The target is a SAM-dependent methyltransferase from Gammaproteobacteria, possibly one domain of it: MVMTAGLKDYSDVHFTDEHVARKVIEHFKPSGRILEPFRGSGIFYNALPKGTKWCEINEGRDFFEFNEKVDWIVSNPPFSNLTDIMRHSFNISENTVYLVPLSKIYSSAPRLRLVRDLAGIKEELNFGPGRDIGFDIGFPFAAIHFKRGYFGPTLKSWDYFDV

The starting design is an 88-residue minibinder: HEVEVTKSEAIAILDQAIEALRNGKLVLIERIKRGGKPVVEVTIDLPDHDLVLRIETDDEEILSSIGGYMSVEEKIEITERLRRLVAA

Predicted structure:
């Protein structure tokens, strides 16, 4: 009987389809000063407007050392430090769009406190099960728009595709 | 990274899944195929990552019980059957 196990942190660009990144950017239309803080192979970065700034720790550009104010952050972030990532994101950016499983936000009291206190969820662009958009898991994924100082209702949008 | 696990390591993860379910935490149980073979995948939602266990099996009672909406009680039952299968 073959049995395997592992930990998954769906930030690897091998899990993010270029098609999905383009849909996120076309939907939210980030503009002005933009940062891709976890560039990886550039799936989101290459679809963002020219002049977008980027961080990538494997190239010596640490997001936590980036302190310039921006209008938008757009990425598929790592989950292992997502609370600190969110806190820093909300400190430097008016708008933050992260492609994550919904549970990484809604099942985390520390992250919900950041949303409550700093940057409410203005919109979710829901893609459905992650396995349907190139992630190796069935949990629902969304591009979640956090807006600093926003405390109104959340718009739920859907871009679920099957075929 | 995915690595091969022992029976005792797999049982520990299945016990963690049962505990998670009893505490109202998210656990997915899915049928998938890998290399043309049926696999049961158990995924435990954790704050900073997901813990995934994959068990290759052709046990038809287990495989036929997985799919659609599954209650917490049904997920616990299937996880306990997987635990017995691994322990055998």
């Amino acid at each position: 009987m073959v049995m395997t196990a592992g930990l998954k942190d769906y930030s690897d660009v091998h899990f993010t389809d270029e098609h999905v990144a383009r849909k996120v950017i076309e939907h939210f239309k980030p503009s002005g000063r933009i940062l891709e803080p976890f560039r990886g192979s550039g799936i989101f970065y290459n679809a963002l407007p020219k002049g977008t700034k980027w961080c990538e720790i494997n190239e010596g550009r640490d997001f936590f050392e980036f302190n310039e104010k921006v209008d938008w952050i757009v990425s598929n972030p790592p989950f292992s430090n997502l609370t600190d990532i969110m806190r820093h994101s909300f400190n430097i950016s008016e708008n933050t769009v992260y492609l994550v499983p919904l549970s990484k936000i809604y099942s985390s009291a520390p992250r919900l406190r950041l949303v409550r206190d700093l940057a409410g969820i203005k919109e979710e662009l829901n893609f459905g099960p992650g396995r349907d958009i190139g992630f190796d898991i069935g949990f629902p994924f969304a591009a979640i728009h956090f807006k600093r100082g926003y405390f109104g209702p959340t718009l739920k949008s859907w871009d679920y595709f099957d075929v | 990274h995915e690595v091969e696990v022992t029976k005792s390591e797999a049982i520990a993860i299945l016990d963690q899944a049962i505990e998670a379910l009893r505490n109202g935490k998210l656990v997915l149980i899915e049928r998938i195929k890998r290399g043309g073979k049926p696999v049961v995948e158990v995924t435990i939602d954790l704050p900073d990552h997901d813990l995934v266990l994959r068990i290759e099996t052709d046990d038809e009672e287990i495989l036929s019980s997985i799919g659609g909406y599954m209650s917490v009680e049904e997920k616990i039952e299937i996880t306990e059957r997987l635990r017995r299968l691994v322990a055998a």

The binder's third strand pairs with the target's N-terminal stretch, from Val2 to Lys8. Beside this, the target presents a nonpolar patch at Ile137 and Phe139, bordered by Lys104, Arg111, Arg131 and Asp136. All structures and outcomes here come from computation, not from experiment. Each design alters the binder and is compared with the parent sequence, the best one up to that point.

## Design 1: positions 4, 41 and 56

Glu4Ser + Glu41Arg + Glu56Val ranks lower than the parent sequence. The variant cannot be placed reliably on the target. In the parent sequence, binder Glu4 only grazes the target, Glu56 pairs with target Val2, and Glu41 forms a salt bridge with target Arg131. Reversing that last charge is a plausible cause, though this design cannot isolate it.

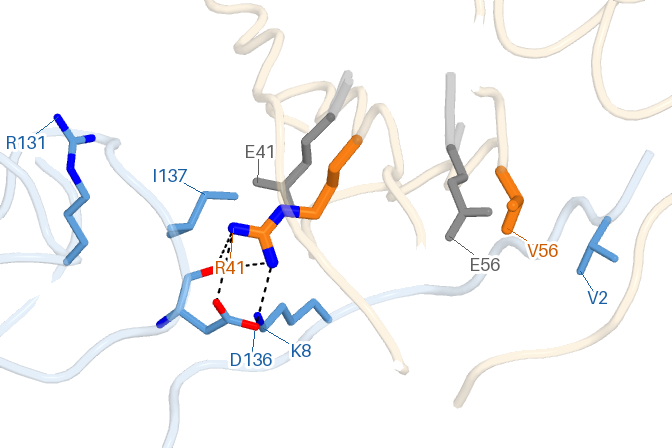
Glu56Val and Glu41Arg near target Val2, Arg131 and Asp136, with old side chains gray, new ones orange and target residues blue. Throughout, dashed lines are the polar contacts of just the one model drawn; the text counts only contacts that most of the models share.

## Design 2: position 3

Val3Arg is predicted to be harmless, ranking about the same. Both residues in this binder loop make a backbone hydrogen bond with target Ala5, which probably explains why the side chain matters little. The change is not kept.

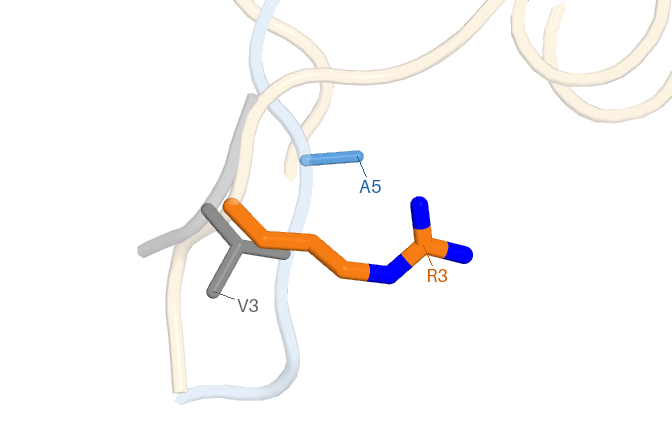
Val3Arg beside target Ala5.

## Design 3: position 48

With Asp48Ala, predicted affinity is lower. Binder Asp48, in the turn between the second and third strands, rests against target Ser80 and forms a salt bridge with target Arg111. Alanine cannot supply that charge, a likely reason why no dependable binding arrangement emerges.

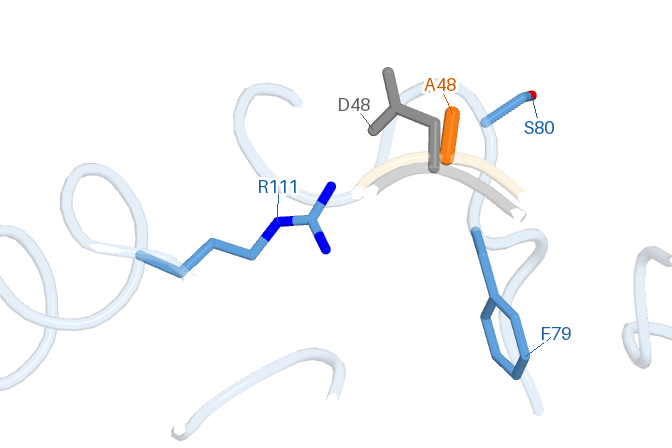
Asp48Ala with target Phe79, Ser80 and Arg111.

## Design 4: positions 2, 26 and 53

Glu2Gln + Leu26Phe + Leu53Asp is predicted to bind more weakly. Binder residue 2 trades its hydrogen bond to target Thr4 for one to the target Leu7 backbone, and residue 26 moves from target Phe139 to Ser103. Binder residue 53 makes little contact either way, but a charge in this strand could unsettle the binder's fold. The effects cannot be separated.

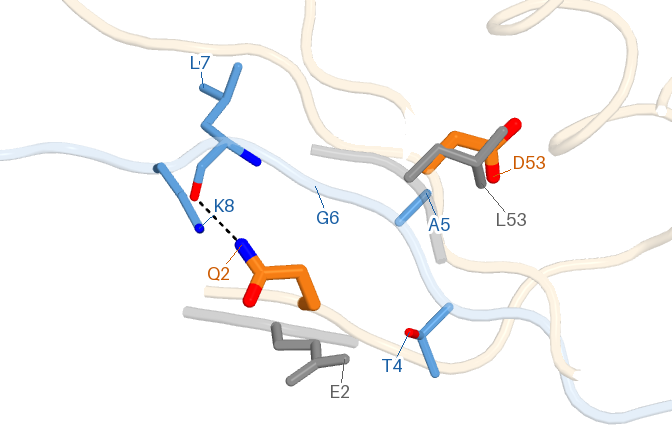
Glu2Gln and Leu53Asp along target Thr4 to Lys8.

## Design 5: position 50

Asp50Glu is predicted to be harmful. In the third strand, binder Asp50 pairs with the target Lys8 backbone, hydrogen-bonds to target Tyr10, forms a salt bridge with target Lys104, and lies against target Ile137 and Phe139. The variant's placement is uncertain. Since the charge is unchanged, the longer side chain may simply hold its carboxylate in a less suitable spot.

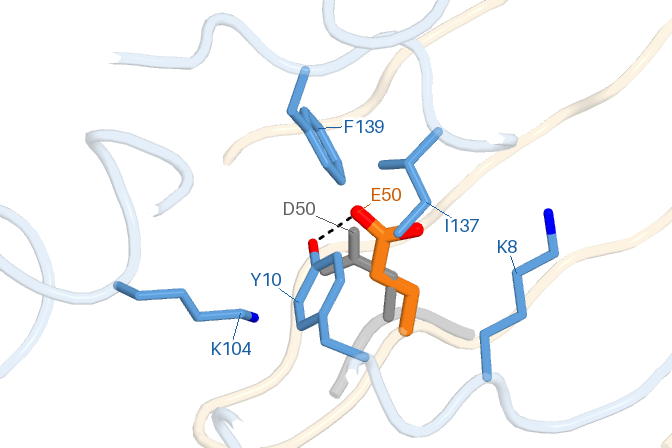
Asp50Glu among target Lys8, Tyr10, Lys104, Ile137 and Phe139.

## Design 6: positions 5, 28 and 85

Val5Asn + Leu28Tyr + Leu85Glu ranks far lower. Binder Val5 covers target Met3 to Ala5, Leu28 sits on target Gly138 and Phe139, and Leu85, in the third helix, meets target Met1. The variant yields no trustworthy complex. Adding polar groups at all these greasy contacts probably costs hydrophobic packing, though each change's share is unknown.

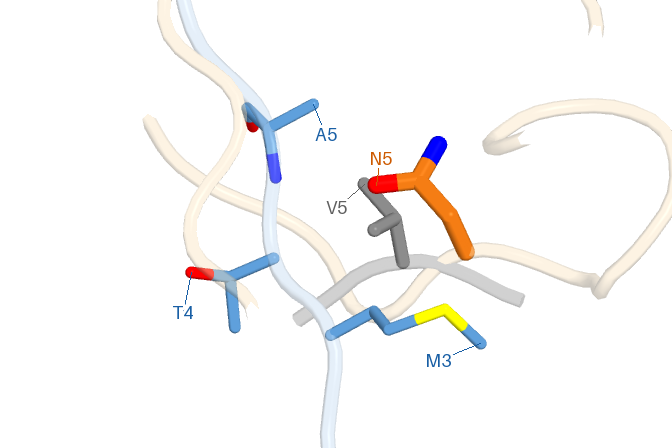
Val5Asn next to target Met3, Thr4 and Ala5.

## Design 7: position 28

Predicted affinity is lower for Leu28His. Leucine in the binder's first strand fits against target Gly138 and Phe139, whereas histidine leaves the docking unresolved. A rigid ring may fit poorly so close to the target backbone, which would also suit the tyrosine result in design 6.

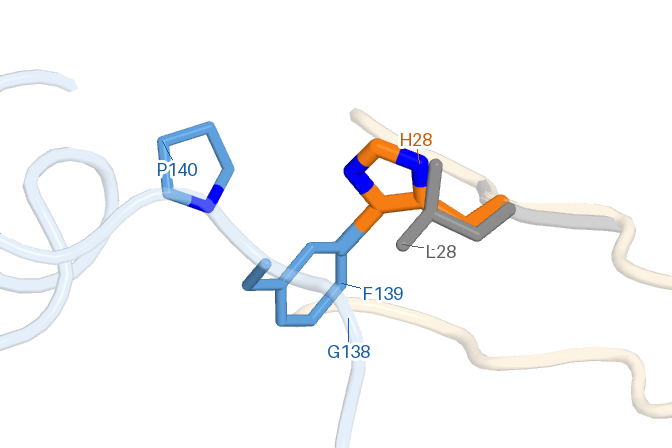
Leu28His facing target Gly138, Phe139 and Pro140.

## Design 8: positions 46, 48 and 56

Leu46Ile + Asp48Arg + Glu56Ala ranks lower. No reliable complex is available to inspect. Binder Leu46 and Glu56 had hydrogen-bonded through their backbones to target Lys104 and Val2, while Asp48 paired with target Arg111. An arginine facing that arginine is the natural suspect, given design 3, but the other changes may contribute.

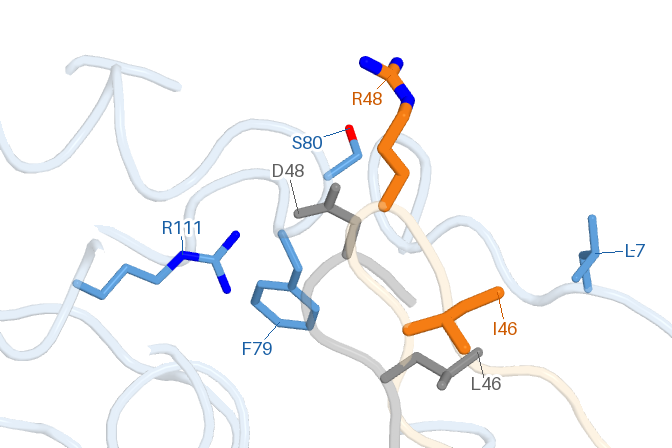
Asp48Arg and Leu46Ile near target Leu7, Phe79, Ser80 and Arg111.

## Design 9: position 30

Glu30His is predicted to bind much more weakly. Binder Glu30 reaches from the first strand to form a salt bridge with target Arg131. Histidine is shorter and mostly neutral, and the model no longer settles on a binding mode, suggesting that this charge pair is an anchor.

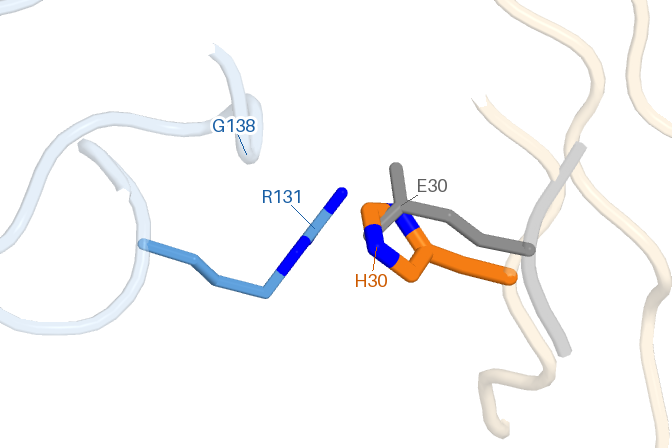
Glu30His with target Arg131 and Gly138.

## Design 10: position 50

Asp50Phe ranks far higher and becomes the parent sequence. The backbone pairing with target Lys8 survives, while the Tyr10 hydrogen bond and Lys104 salt bridge go. The ring instead nestles among target Phe79, Pro101, Lys104, Ile137 and Phe139, and binder His49 gains a backbone hydrogen bond to target Lys104. This pocket appears to reward nonpolar bulk more than a partly buried charge, consistent with the glutamate result.

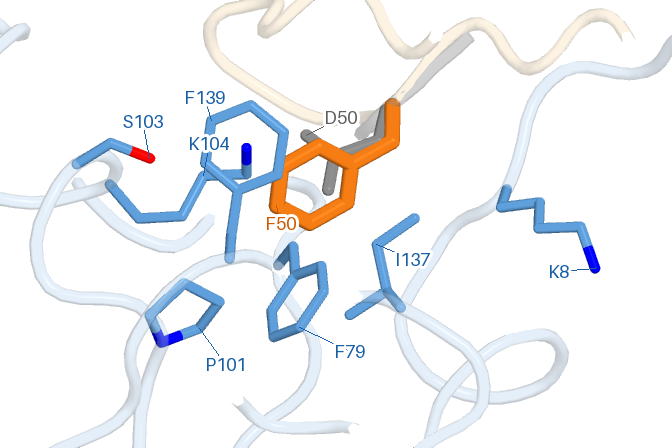
Asp50Phe amid target Phe79, Pro101, Lys104, Ile137 and Phe139.

## Design 11: positions 48 to 50

For Asp48Pro + His49Tyr + Phe50Tyr, predicted affinity is much lower. Binder Pro48 gains a backbone bond with target Tyr10 but lacks the Arg111 salt bridge, and Tyr49 keeps only the contact with target Leu7. Binder Tyr50 leaves target Phe79, Pro101 and Lys104 for Tyr10 and Val13. The pocket may not welcome a hydroxyl, but the remodelled turn could equally be responsible.

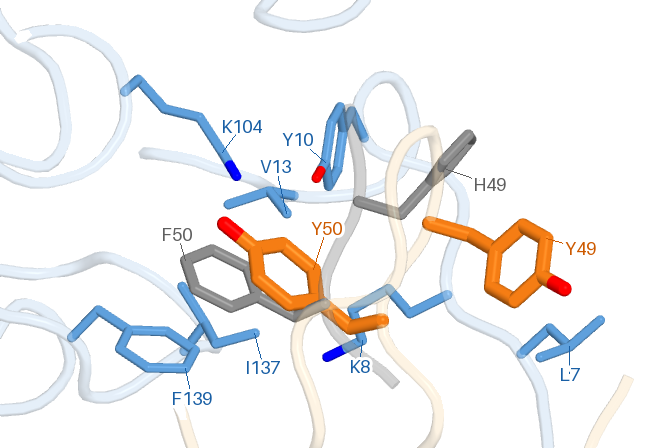
Phe50Tyr and His49Tyr near target Leu7, Tyr10, Val13 and Phe139.

## Design 12: positions 26, 50 and 84

Leu26Pro + Phe50Asp + Arg84Glu is predicted to be very harmful. Binder Pro26 still touches target Phe139, and residue 84 has no lasting target contact in either form. Binder Asp50 recovers its polar bonds to target Tyr10 and Lys104 but gives up packing on Phe79, Pro101 and Ile137. Given design 10, this reversal probably accounts for much of the drop.

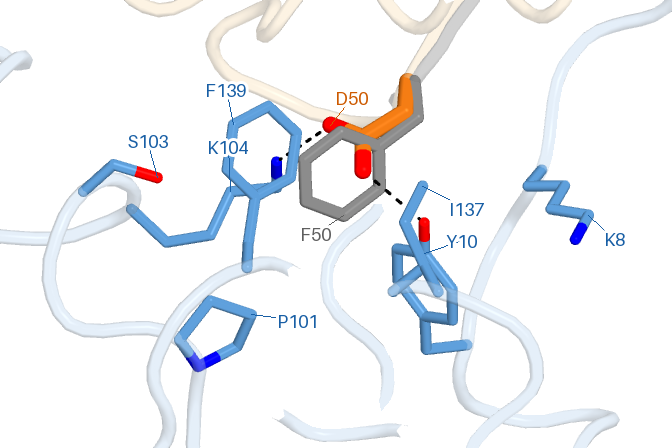
Phe50Asp with target Tyr10, Pro101, Lys104, Ile137 and Phe139.

## Design 13: positions 1, 28 and 43

His1Gly + Leu28Asn + Thr43Ala is predicted to be helpful, and all three changes join the parent sequence. Binder residue 1 leaves target Asp12. Binder Asn28 and Ala43 keep touching target Phe139 but release Gly138 and Ile137, respectively, and binder Leu26 loses its Phe139 contact. Meanwhile, binder Glu2 gains a salt bridge with target Lys8, and Glu30 a hydrogen bond to the target Gly138 backbone. Less bulk may let these neighbors settle in, though no single change can be credited.

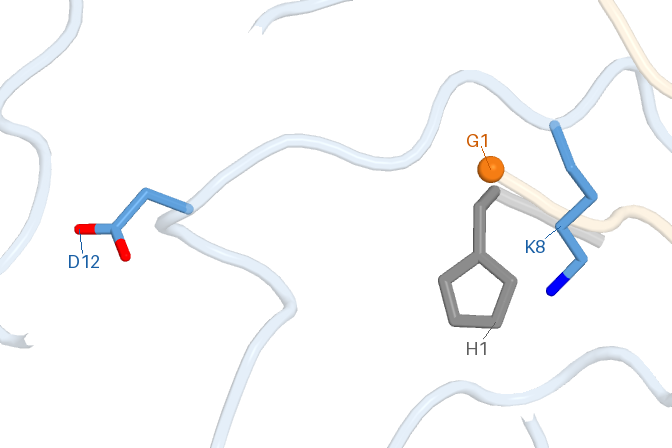
His1Gly near target Lys8 and Asp12.

## Design 14: positions 30, 45 and 56

Glu30Arg + Asp45Ile + Glu56Leu ranks far lower. The changes remove the binder acids that pair with target Arg131 and Lys104, along with the Asp45 hydrogen bond to target Ser103, and alter the residue opposite target Val2. The new contacts are too uncertain to read. Design 9 makes Glu30Arg a likely contributor.

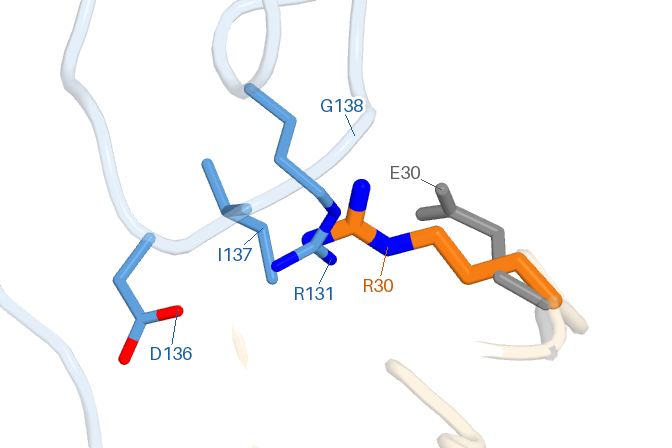
Glu30Arg, laid onto the parent sequence's pose, with target Arg131, Asp136, Ile137 and Gly138.

## Design 15: position 41

Alone, Glu41Arg is predicted to bind much more weakly. In the second strand, binder Glu41 pairs with target Arg131 while lying near the like charge of target Asp136. Arginine bonds to Asp136 through a salt bridge and a hydrogen bond, but the Arg131 pairing is lost, as is the bridge from binder Glu2 to target Lys8. Matching Arg131 seems to matter more than matching Asp136, in line with design 1.

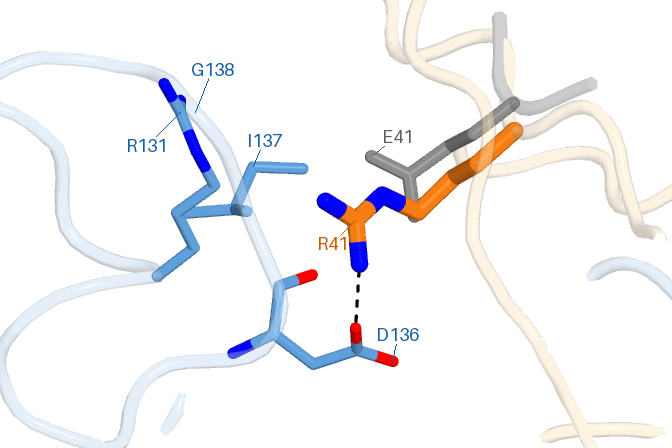
Glu41Arg beside target Arg131, Asp136, Ile137 and Gly138.

## Design 16: positions 10, 53 and 54

Ala10Ser + Leu53Met + Arg54Ile ranks lower. Binder residue 10, in the first helix, comes off target Met3, while Met53 meets target Ala5. Binder Ile54 lacks arginine's salt bridge with target Asp136 and pairs with target Gly6 instead of Thr4. Binder Val3 and Val5 also slide two residues along the target strand. Arg54 may help fix this register, although it is not tested alone.

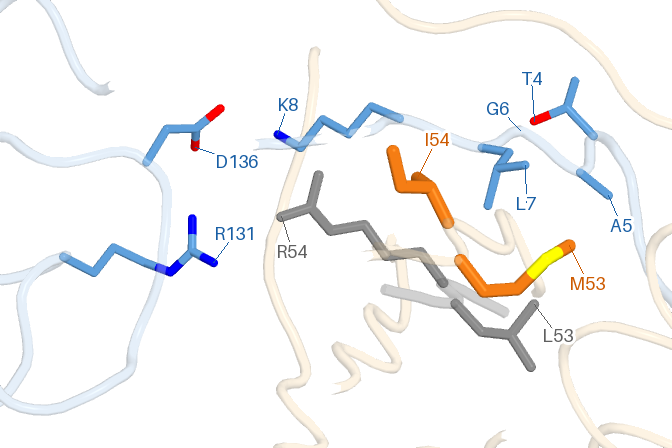
Arg54Ile and Leu53Met with target Thr4 to Lys8, Arg131 and Asp136.

## Design 17: positions 6, 48 and 49

Thr6Ser + Asp48Glu + His49Lys is predicted to be harmful. Binder residue 6 stays marginal to the interface, and Glu48 keeps the salt bridge with target Arg111 while adding a hydrogen bond to the target Asn81 backbone. Binder Lys49 still lies on target Leu7 and Lys8 but loses the backbone bond to Lys104. That loss may matter, though the contacts offer no clear explanation.

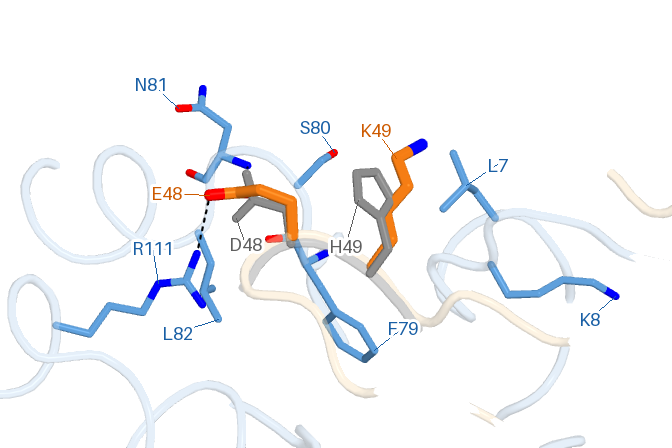
Asp48Glu and His49Lys near target Leu7, Lys8, Ser80, Asn81 and Arg111.

## What this target wants

The best sequence is design 13, which carries His1Gly + Leu28Asn + Thr43Ala + Asp50Phe: GEVEVTKSEAIAILDQAIEALRNGKLVNIERIKRGGKPVVEVAIDLPDHFLVLRIETDDEEILSSIGGYMSVEEKIEITERLRRLVAA

It ranks far higher than the starting design, and its interface is modelled with confidence.

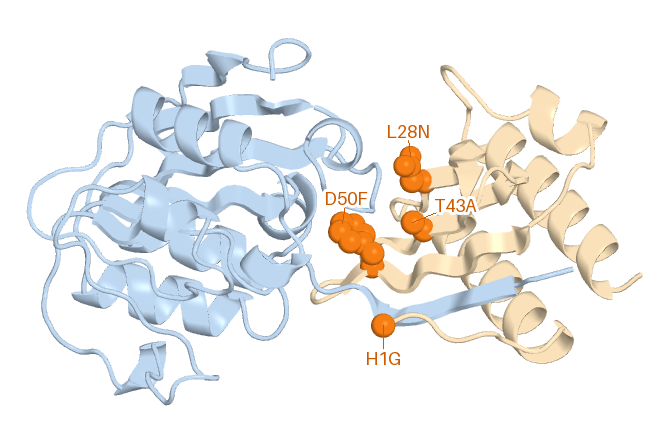
The whole final complex, with the target pale blue, the binder pale orange and side chains that differ from the start as orange spheres.

The predictions favor a binder strand, residues 50 to 56, paired in register with target Lys8 to Val2, with nonpolar side chains such as binder Val5, Ile55 and Leu85 covering target Met1 and Met3. They favor phenylalanine at binder position 50, filling the pocket around target Pro101, Ile137 and Phe139 better than an acid does.

Around that pocket, they favor binder Glu30 and Glu41 facing target Arg131, and Asp48 facing target Arg111, each supported by a single change. Binder Asp45 against target Lys104 and Arg54 against target Asp136 also look worth keeping, on evidence from combined changes only. Compact side chains suit binder positions 1, 28 and 43 as a group, and position 3 tolerates arginine.

The predictions argue against an acid at binder position 50, a ring at 28, and removing or reversing the charges that face the target's arginines, even when the replacement finds a new salt bridge.